The target is a transposase from Actinomycetes, possibly a single domain of it: MESMGKTKHRRPRRSFTPEFKAEIVGLCRRGDRSIGQVAKDFELTGTVVRDWVKQARVTRASATG

The starting binder is an antibody Fv with a heavy chain (HC) and a light chain (LC), each numbered sequentially: VH: QVQLQESGPGLVKPSETLSLTCTVSGGSISNNHWTWIRQPPGKGLEWIGYISSGGITRYNPSLKSRVTISVDTSKSQFSLKLSSVTAADTAVYYCATNDNDEYPYLGIADVWGHGTTVTVSS VL: DIQMTQSPSSVSASVGDRVTITCRASQGILSFLAWYQQKPGKAPKLLIYAASSLQSGVPSRFSGSGSGTDFTLTISSLQPEDFATYYCQQVFLAPFTFGQGTKVEIK

In silico complex, binder last:
Amino acid sequence: MESMGKTKHRRPRRSFTPEFKAEIVGLCRRGDRSIGQVAKDFELTGTVVRDWVKQARVTRASATG
Amino acid sequence: QVQLQESGPGLVKPSETLSLTCTVSGGSISNNHWTWIRQPPGKGLEWIGYISSGGITRYNPSLKSRVTISVDTSKSQFSLKLSSVTAADTAVYYCATNDNDEYPYLGIADVWGHGTTVTVSS
Amino acid sequence: DIQMTQSPSSVSASVGDRVTITCRASQGILSFLAWYQQKPGKAPKLLIYAASSLQSGVPSRFSGSGSGTDFTLTISSLQPEDFATYYCQQVFLAPFTFGQGTKVEIK
């Protein structure tokens, strides 16, 4: 199943739009689910979700600062 | 351009296992989520479940103990088995996938098979 | 599970009419909503994804709006080929449930 579930020769699951990333970050900010649970629900890694959350905080701080 | 075609028996006896196959052409089976959806006569659409990258399966809780979705990469096929069927399982069964790079949601179905009618009758 | 409730169940309208179909989620789903059109004897066809994004090849008279729990599909000027049943689907959390459908009938 590894060859069936990998995105190793295509990019769709690794090439996320800014709108999708913003939706995921917004979900994490709601606080209903942990970053780990969000990652599981959307078949992302915890690392990716944490990175997106961190980037959104940095971007928001720069824009408001 | 991914294309999907369902196949399998149109008539299944109560208590037996419904078994369907979806053949994938015009693309690779290795990078998508492979979904089954059904529609009872005169009724709405019911999401059955999918199998995805890494072999993750998710099934509708209303069916979960009776459903198995699996993949055969050598044949470019994925399949549905639904055990212990009753008349309530009579429906058109669709296979589907999401091939939309711009909005890669797990549940969206932008490519559908033609559907196959399964009747459960004694 | 997230329940999706469509209204109305059916509508009868004339060519050229503006038709509005609503879909309500039992909990917030952000913009994780899709709309489908299904003609008799055919597989559903994706119209709208991400609540408001028009799928390639879909006529511009179709539009979607909303976020959170309340969503709307609008056909700005109904055409004879728009006779069909329309379904919303939440794609926020499995099971990815559909609304019960809205049948649009052309007078």

No experiment has tested any of what follows; the structures and the effects of mutations are all model predictions.

### Trial 1: LC Ser31Leu/Leu93Glu

This mutant changes two light-chain loops, CDR-L1 at Ser31 and CDR-L3 at Leu93. It is expected to be a weaker binder, so the parent sequence stays. In the parent, Ser31 only grazes target Glu23, and Leu93 lightly touches target Arg33 and Asp41. The mutant's pose is too uncertain to show new contacts. One possible reason is that Glu93 brings a negative charge near Asp41, but Arg33 is also close, and the two mutations cannot be separated.

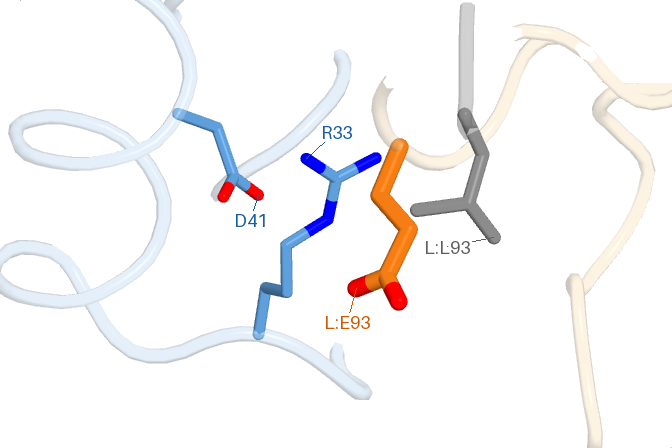
LC Leu93Glu is shown with the old side chain in gray, the new one in orange, and target Arg33 and Asp41 in blue. Here and below, any dashes link polar atoms that lie close in one sampled model; a bond that most other predictions lack is treated as absent in the text.

### Trial 2: HC Leu106Pro

Leu106 sits in CDR-H3 and becomes proline. Predicted binding is essentially unchanged, and the mutation is not kept. Leu106 packs against target Phe42 and Glu43; Pro106 keeps only Phe42. As the pose shifts, HC Tyr50 loses its hydrogen bond and packing with Glu43, HC Ile56 also leaves Glu43, and HC Arg58 comes close to the like-charged target Lys40. These losses would suggest a penalty, so the contacts do not explain the neutral result.

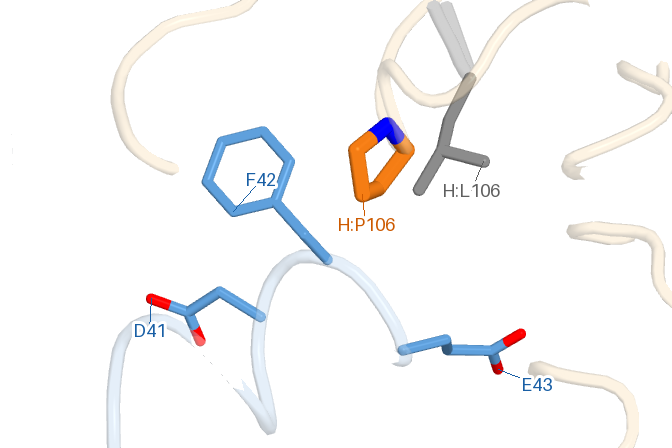
HC Leu106Pro is drawn with target Asp41, Phe42 and Glu43.

### Trial 3: HC Arg58Lys

Here a CDR-H2 arginine becomes lysine, keeping the positive charge. The mutation is computed to be unfavorable, and the parent sequence stands. The Arg58 side chain hydrogen-bonds to the backbone of target Lys40 and Asp41. No reliable pose emerges for Lys58. A likely reason is that lysine can form fewer hydrogen bonds at once than arginine, so charge alone may not be enough.

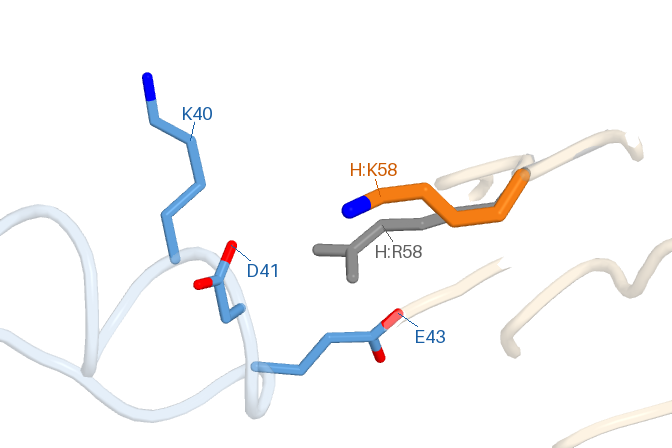
HC Arg58Lys, laid onto the parent pose, is drawn with target Lys40, Asp41 and Glu43.

### Trial 4: HC Ser53Arg

Ser53, in CDR-H2, has no steady target contact in the parent, and this mutant places arginine there. Predicted binding is about the same, so the mutation is dropped. Arg53 forms a salt bridge with target Glu43, and its backbone hydrogen-bonds to the same residue. It also lies near target Arg11 and Arg14, which carry like charge. In the shifted pose, HC Tyr50 and Ile56 lose their contacts with Glu43, while the backbones of HC Glu102 and LC Ser31 gain hydrogen bonds to target Thr17 and Glu23. The gains and losses may simply offset each other.

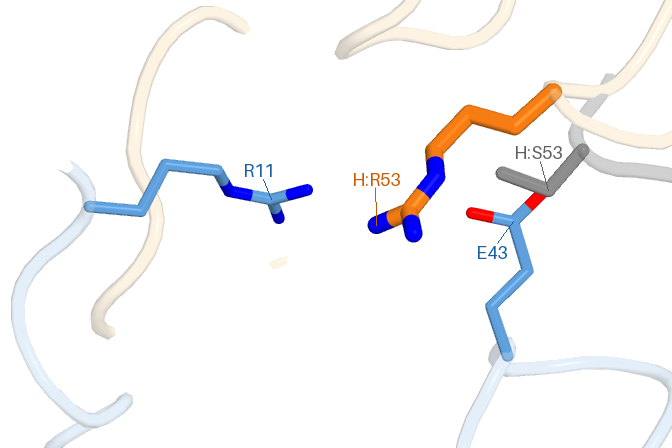
HC Ser53Arg is drawn with target Arg11 and Glu43, the old binder laid onto the new pose.

### Trial 5: HC Ser30Gln/Ser53Tyr

This mutant enlarges two serines, one in CDR-H1 and one in CDR-H2. The predicted effect is close to nil, and the parent sequence is retained. Neither serine holds a steady target contact, and neither do Gln30 and Tyr53, although the pose shifts. Extra size probably brings little when the new side chains find no partner.

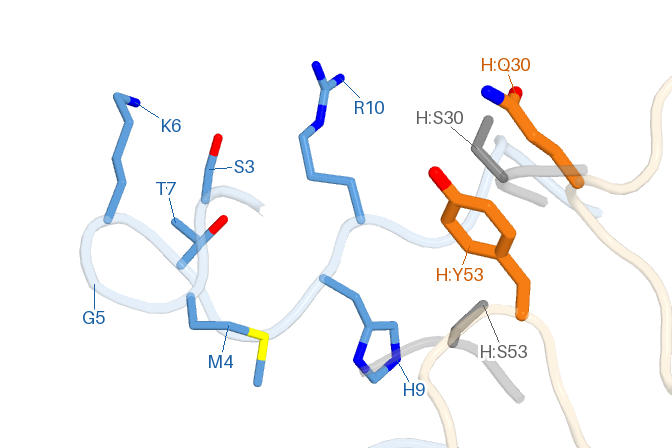
HC Ser30Gln and Ser53Tyr are drawn with target Ser3, Met4, Gly5, Lys6, Thr7, His9 and Arg10.

### Trial 6: LC Val91Leu/Phe92Val

Two neighbors in CDR-L3 change together: Val91 grows and Phe92 shrinks. Predicted binding is improved, and both mutations enter the parent sequence. Phe92 packs on target Leu27 and Arg33; Val92 keeps Leu27 only, while Leu91 lightly touches target Phe42. The pose also shifts: LC Leu30 now packs on target Gly26, and the backbones of LC Ser31 and HC Glu102 hydrogen-bond to target Glu23 and Thr17. The smaller Val92 may let the light chain settle closer, but the pair was tested only as a unit.

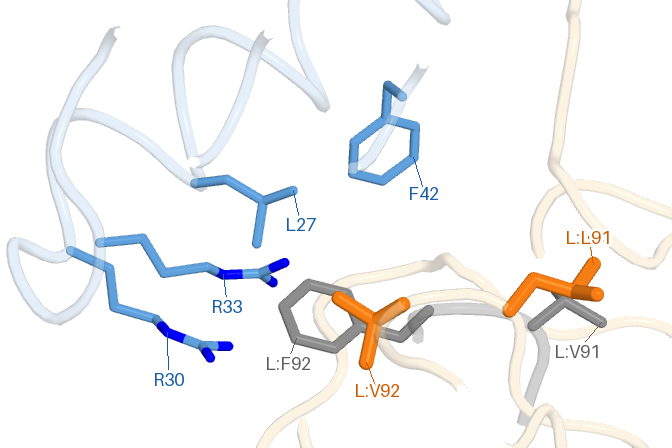
LC Val91Leu and Phe92Val are drawn with target Leu27, Arg30, Arg33 and Phe42.

### Trial 7: HC Gly26Lys/Asn31His

Both mutations fall in CDR-H1. The double mutant is predicted to bind about as well as the parent sequence, which remains in place. None of the four side chains, old or new, makes a steady target contact. The one recorded gain is HC His33 packing on target Glu43. Lys26 probably adds little because the target is itself rich in positive charge.

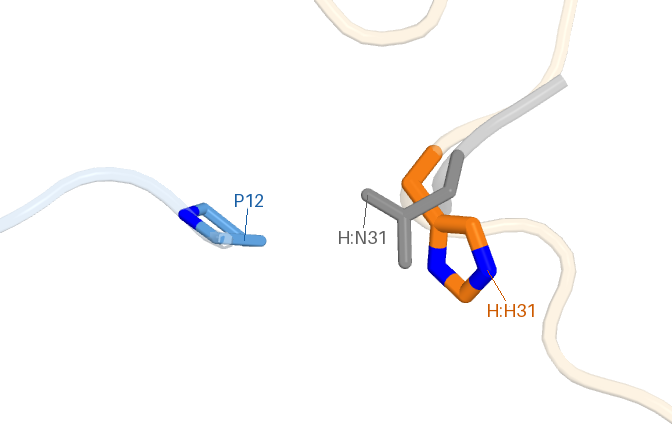
HC Asn31His is drawn with target Pro12.

### Trial 8: HC Tyr105Phe/Leu106Tyr

This mutant alters adjacent CDR-H3 residues, removing a hydroxyl at 105 and adding an aromatic ring at 106. It is expected to be a weaker binder and is set aside. In the parent, Tyr105 packs on target Phe20, and Leu106 on Phe42 and Glu43. The model gives no dependable placement for the replacements. Tyrosine may be too bulky for the space leucine fills, though the contribution of Tyr105Phe remains unknown.

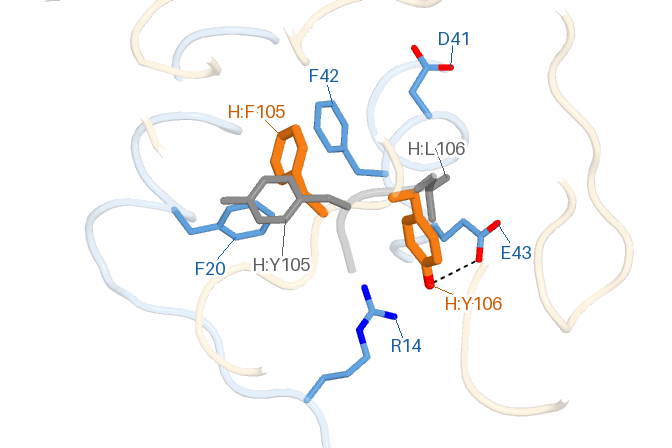
HC Tyr105Phe and Leu106Tyr are drawn with target Arg14, Phe20, Asp41, Phe42 and Glu43.

### Trial 9: HC Arg58Glu/Asp101Tyr

Arg58 in CDR-H2 switches to a negative charge, and Asp101 in CDR-H3 loses one. Predicted binding is reduced, and neither mutation is carried forward. Arg58 hydrogen-bonds to the backbone of target Lys40 and Asp41 and packs on Asp41, whereas Asp101 only brushes target Arg13, Ser15 and Phe16. The mutant pose is not trustworthy. Glu58 would probably be repelled by Asp41, but Asp101Tyr may also contribute.

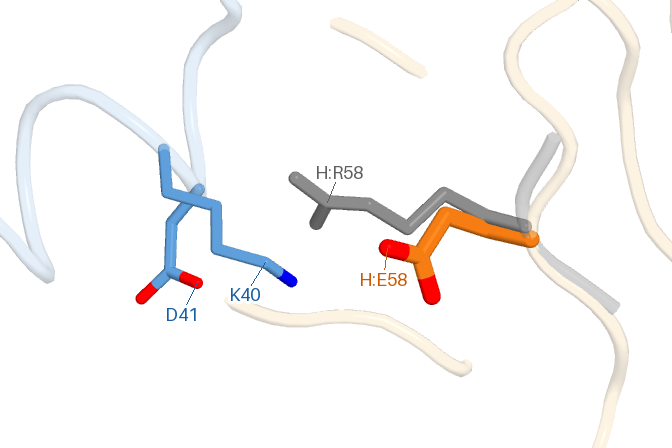
HC Arg58Glu is drawn with target Lys40 and Asp41.

### Trial 10: LC Leu30Arg

In CDR-L1, a greasy leucine becomes a long, positively charged arginine. The mutation is computed to be favorable and joins the parent sequence. Leu30 packs on target Gly26 and Leu27. Arg30 keeps both contacts, also packs on target Glu23 and forms a salt bridge with it. The pose shifts, and the backbone of LC Gly28 loses a hydrogen bond to target Arg30. The new charge pairing is the likeliest source of the gain.

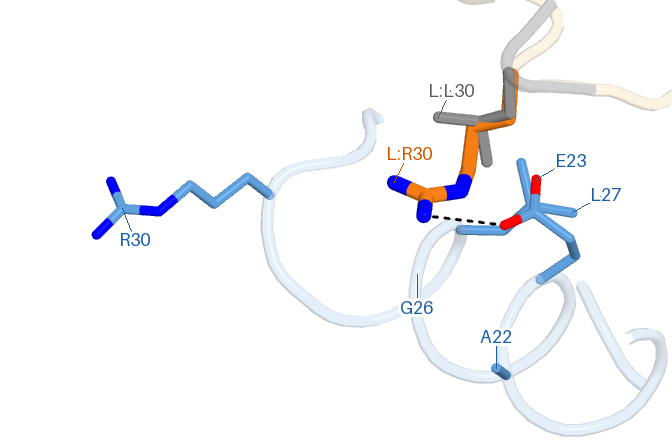
LC Leu30Arg is drawn with target Ala22, Glu23, Gly26, Leu27 and Arg30.

### Trial 11: HC Pro104Glu/LC Leu91Ile

This mutant puts a charge in CDR-H3 and makes a conservative swap in CDR-L3. The predicted effect is strongly negative, and the parent sequence holds. Pro104 packs on target Phe16 and Phe20, while Leu91 barely reaches Phe42. No confident arrangement is found for the mutant. A charged glutamate is a poor match for two aromatic rings, which probably matters more than the mild Leu91Ile change, though the trial cannot prove it.

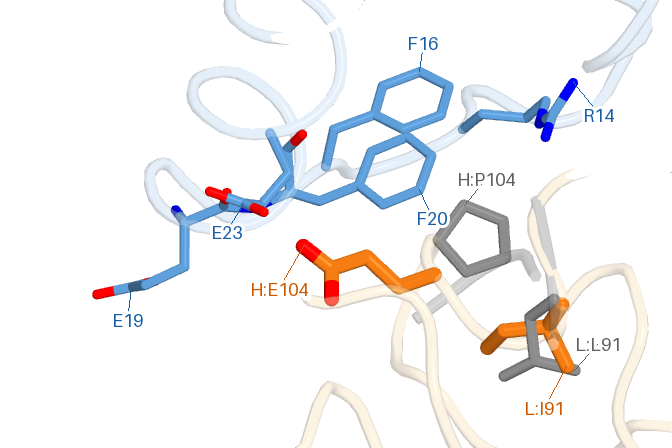
HC Pro104Glu and LC Leu91Ile, laid onto the parent pose, are drawn with target Arg14, Phe16, Glu19, Phe20 and Glu23.

### Trial 12: HC Leu106Val/LC Val92Ala

Two hydrophobic side chains are trimmed, one in CDR-H3 and one in CDR-L3. The mutant is expected to be a much weaker binder and is rejected. Leu106 packs on target Phe42 and Glu43, and Val92 on Leu27. The mutant's placement is unreliable. Losing hydrophobic bulk on both chains at once is a plausible cause, but neither mutation can be blamed alone.

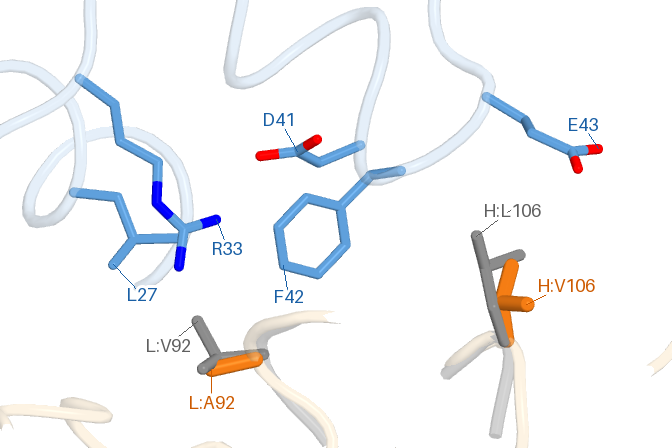
HC Leu106Val and LC Val92Ala, laid onto the parent pose, are drawn with target Leu27, Arg33, Asp41, Phe42 and Glu43.

### Trial 13: HC Glu102Leu

A negatively charged CDR-H3 residue becomes hydrophobic leucine. Predicted binding is improved, and Leu102 enters the parent sequence. Glu102 only skims target Ser15 and Thr17, and Leu102 has no steady target contact at all. The contacts therefore do not explain the gain.

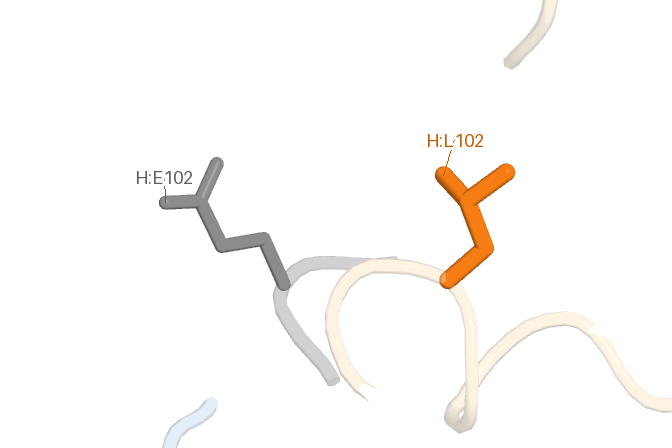
HC Glu102Leu is shown with the old binder laid onto the new pose, where no target residue is close enough to be drawn.

### Trial 14: HC Ile29Val

This CDR-H1 mutation removes one carbon from a hydrophobic side chain. Predicted binding is unchanged, and the parent sequence keeps Ile29. Ile29 slightly touches target Glu2, whereas Val29 packs on target Met4. The change in size is small, which fits the flat result.

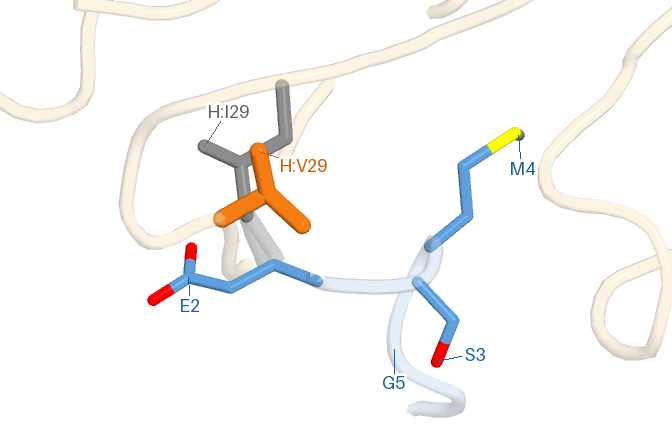
HC Ile29Val is drawn with target Glu2, Ser3, Met4 and Gly5.

### Trial 15: LC Phe96Tyr

Near the end of CDR-L3, phenylalanine gains a hydroxyl. The mutant is computed to be roughly neutral and is not adopted. Phe96 has no steady target contact, and Tyr96 just reaches target Asp41. So slight a contact probably adds little.

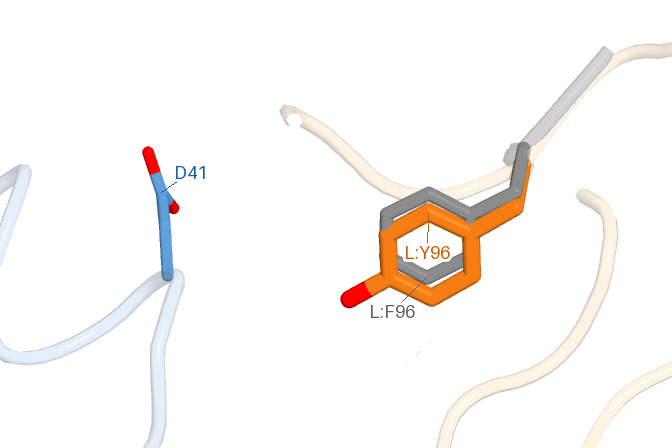
LC Phe96Tyr is drawn with target Asp41.

### Trial 16: HC Pro104Leu

Pro104 in CDR-H3 changes again, this time alone and to another hydrophobic residue. The mutation is computed to be unfavorable, and proline stays. Leu104 still packs on target Phe16 and Phe20, and HC Tyr103 even gains a side-chain hydrogen bond to the backbone of target Ser15. However, HC Tyr50 no longer packs on target Glu43. Since the direct contacts survive, proline's rigidity may be what is missed.

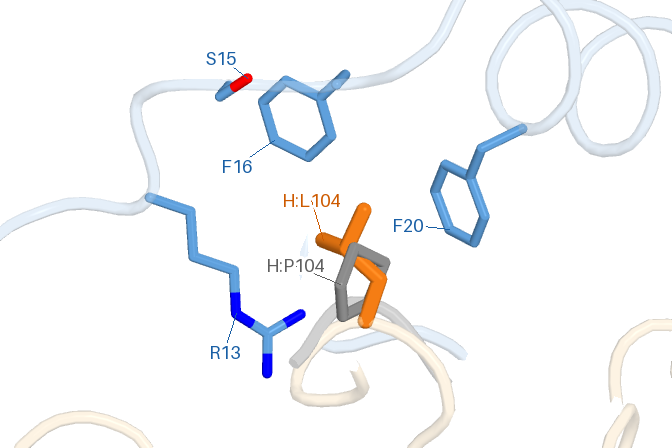
HC Pro104Leu is drawn with target Arg13, Ser15, Phe16 and Phe20.

### Trial 17: HC Arg58Phe/LC Phe32Pro

This mutant removes the CDR-H2 arginine and a CDR-L1 aromatic ring. Predicted binding is greatly reduced, and the parent sequence remains. Arg58 hydrogen-bonds to the backbone of target Lys40 and Asp41, packs on Asp41 and forms a salt bridge with Glu43. Phe32 packs on target Phe20, Glu23, Ile24, Leu27 and Phe42. The mutant pose cannot be relied on. Phenylalanine cannot replace arginine's charge, and proline has no aromatic ring; either loss could matter.

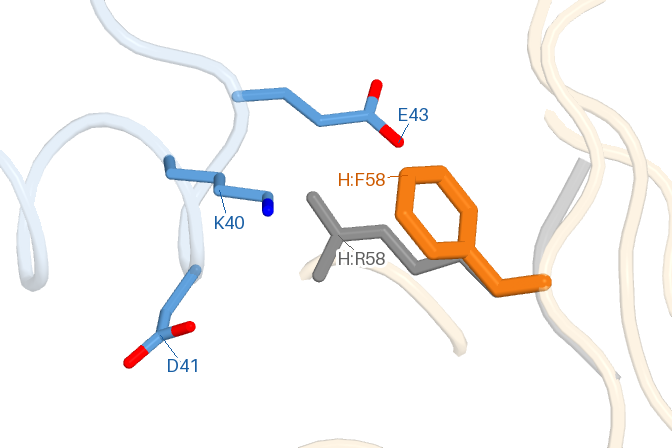
HC Arg58Phe, laid onto the parent pose, is drawn with target Lys40, Asp41 and Glu43.

### Trial 18: LC Arg30Leu

This mutation returns CDR-L1 position 30 to its original leucine. The mutant is expected to be a weaker binder, so Arg30 stays. Leu30 still packs on target Glu23, Gly26 and Leu27 but loses the salt bridge with Glu23. LC Ser31 also loses a hydrogen bond to Glu23, LC Phe32 its packing on Ile24, and LC Val92 its packing on Phe42, while the backbone of LC Gly28 regains a hydrogen bond to target Arg30. Charge again appears to favor arginine.

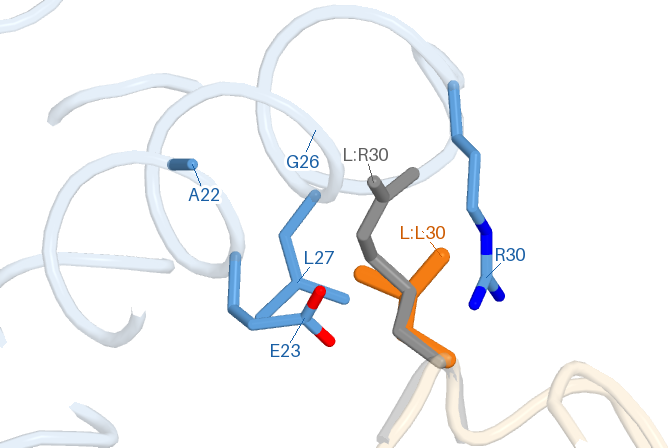
LC Arg30Leu is drawn with target Ala22, Glu23, Gly26, Leu27 and Arg30.

### The final design

The best design overall is the trial 13 mutant, which combines LC Val91Leu/Phe92Val, LC Leu30Arg and HC Glu102Leu. It is predicted to be a far stronger binder than the starting design, with moderate confidence in its interface: VH: QVQLQESGPGLVKPSETLSLTCTVSGGSISNNHWTWIRQPPGKGLEWIGYISSGGITRYNPSLKSRVTISVDTSKSQFSLKLSSVTAADTAVYYCATNDNDLYPYLGIADVWGHGTTVTVSS VL: DIQMTQSPSSVSASVGDRVTITCRASQGIRSFLAWYQQKPGKAPKLLIYAASSLQSGVPSRFSGSGSGTDFTLTISSLQPEDFATYYCQQLVLAPFTFGQGTKVEIK

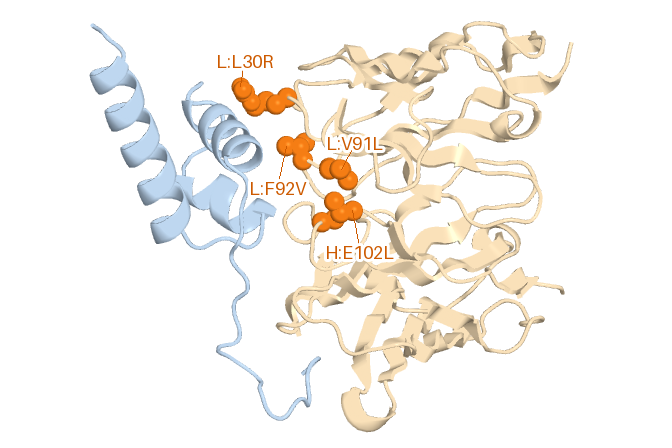
The whole final complex shows the target in pale blue and the binder in pale orange, with side chains that differ from the start as orange spheres.

### What this target wants from a binder

The predictions favor arginine at HC 58, where it reaches the Lys40–Asp41 backbone and Glu43. Lysine alone is unfavorable there, and glutamate and phenylalanine also fare badly, though each was tested with a second mutation. At LC 30, arginine is favored over leucine in both directions, consistent with pairing to Glu23.

Around target Phe16, Phe20, Leu27 and Phe42, the binder needs hydrophobic contact. HC Pro104 is best left alone: leucine is worse, and glutamate comes with a large predicted loss in a double mutant. HC 106 is less clear, since proline is neutral in the starting design, while tyrosine and valine appear only in unfavorable pairs. At LC 92, valine is favored alongside Leu91, and trimming it to alanine is risky, again judged only from a pair. LC Phe32 is worth keeping, with the same doubt.

HC Leu102 is favored for reasons the contacts do not reveal. At HC 53, and at the other CDR-H1 positions tried, changes bring no predicted gain. Overall, the predictions advise against giving up arginine at HC 58 or LC 30, and against placing charge beside the target's aromatic residues.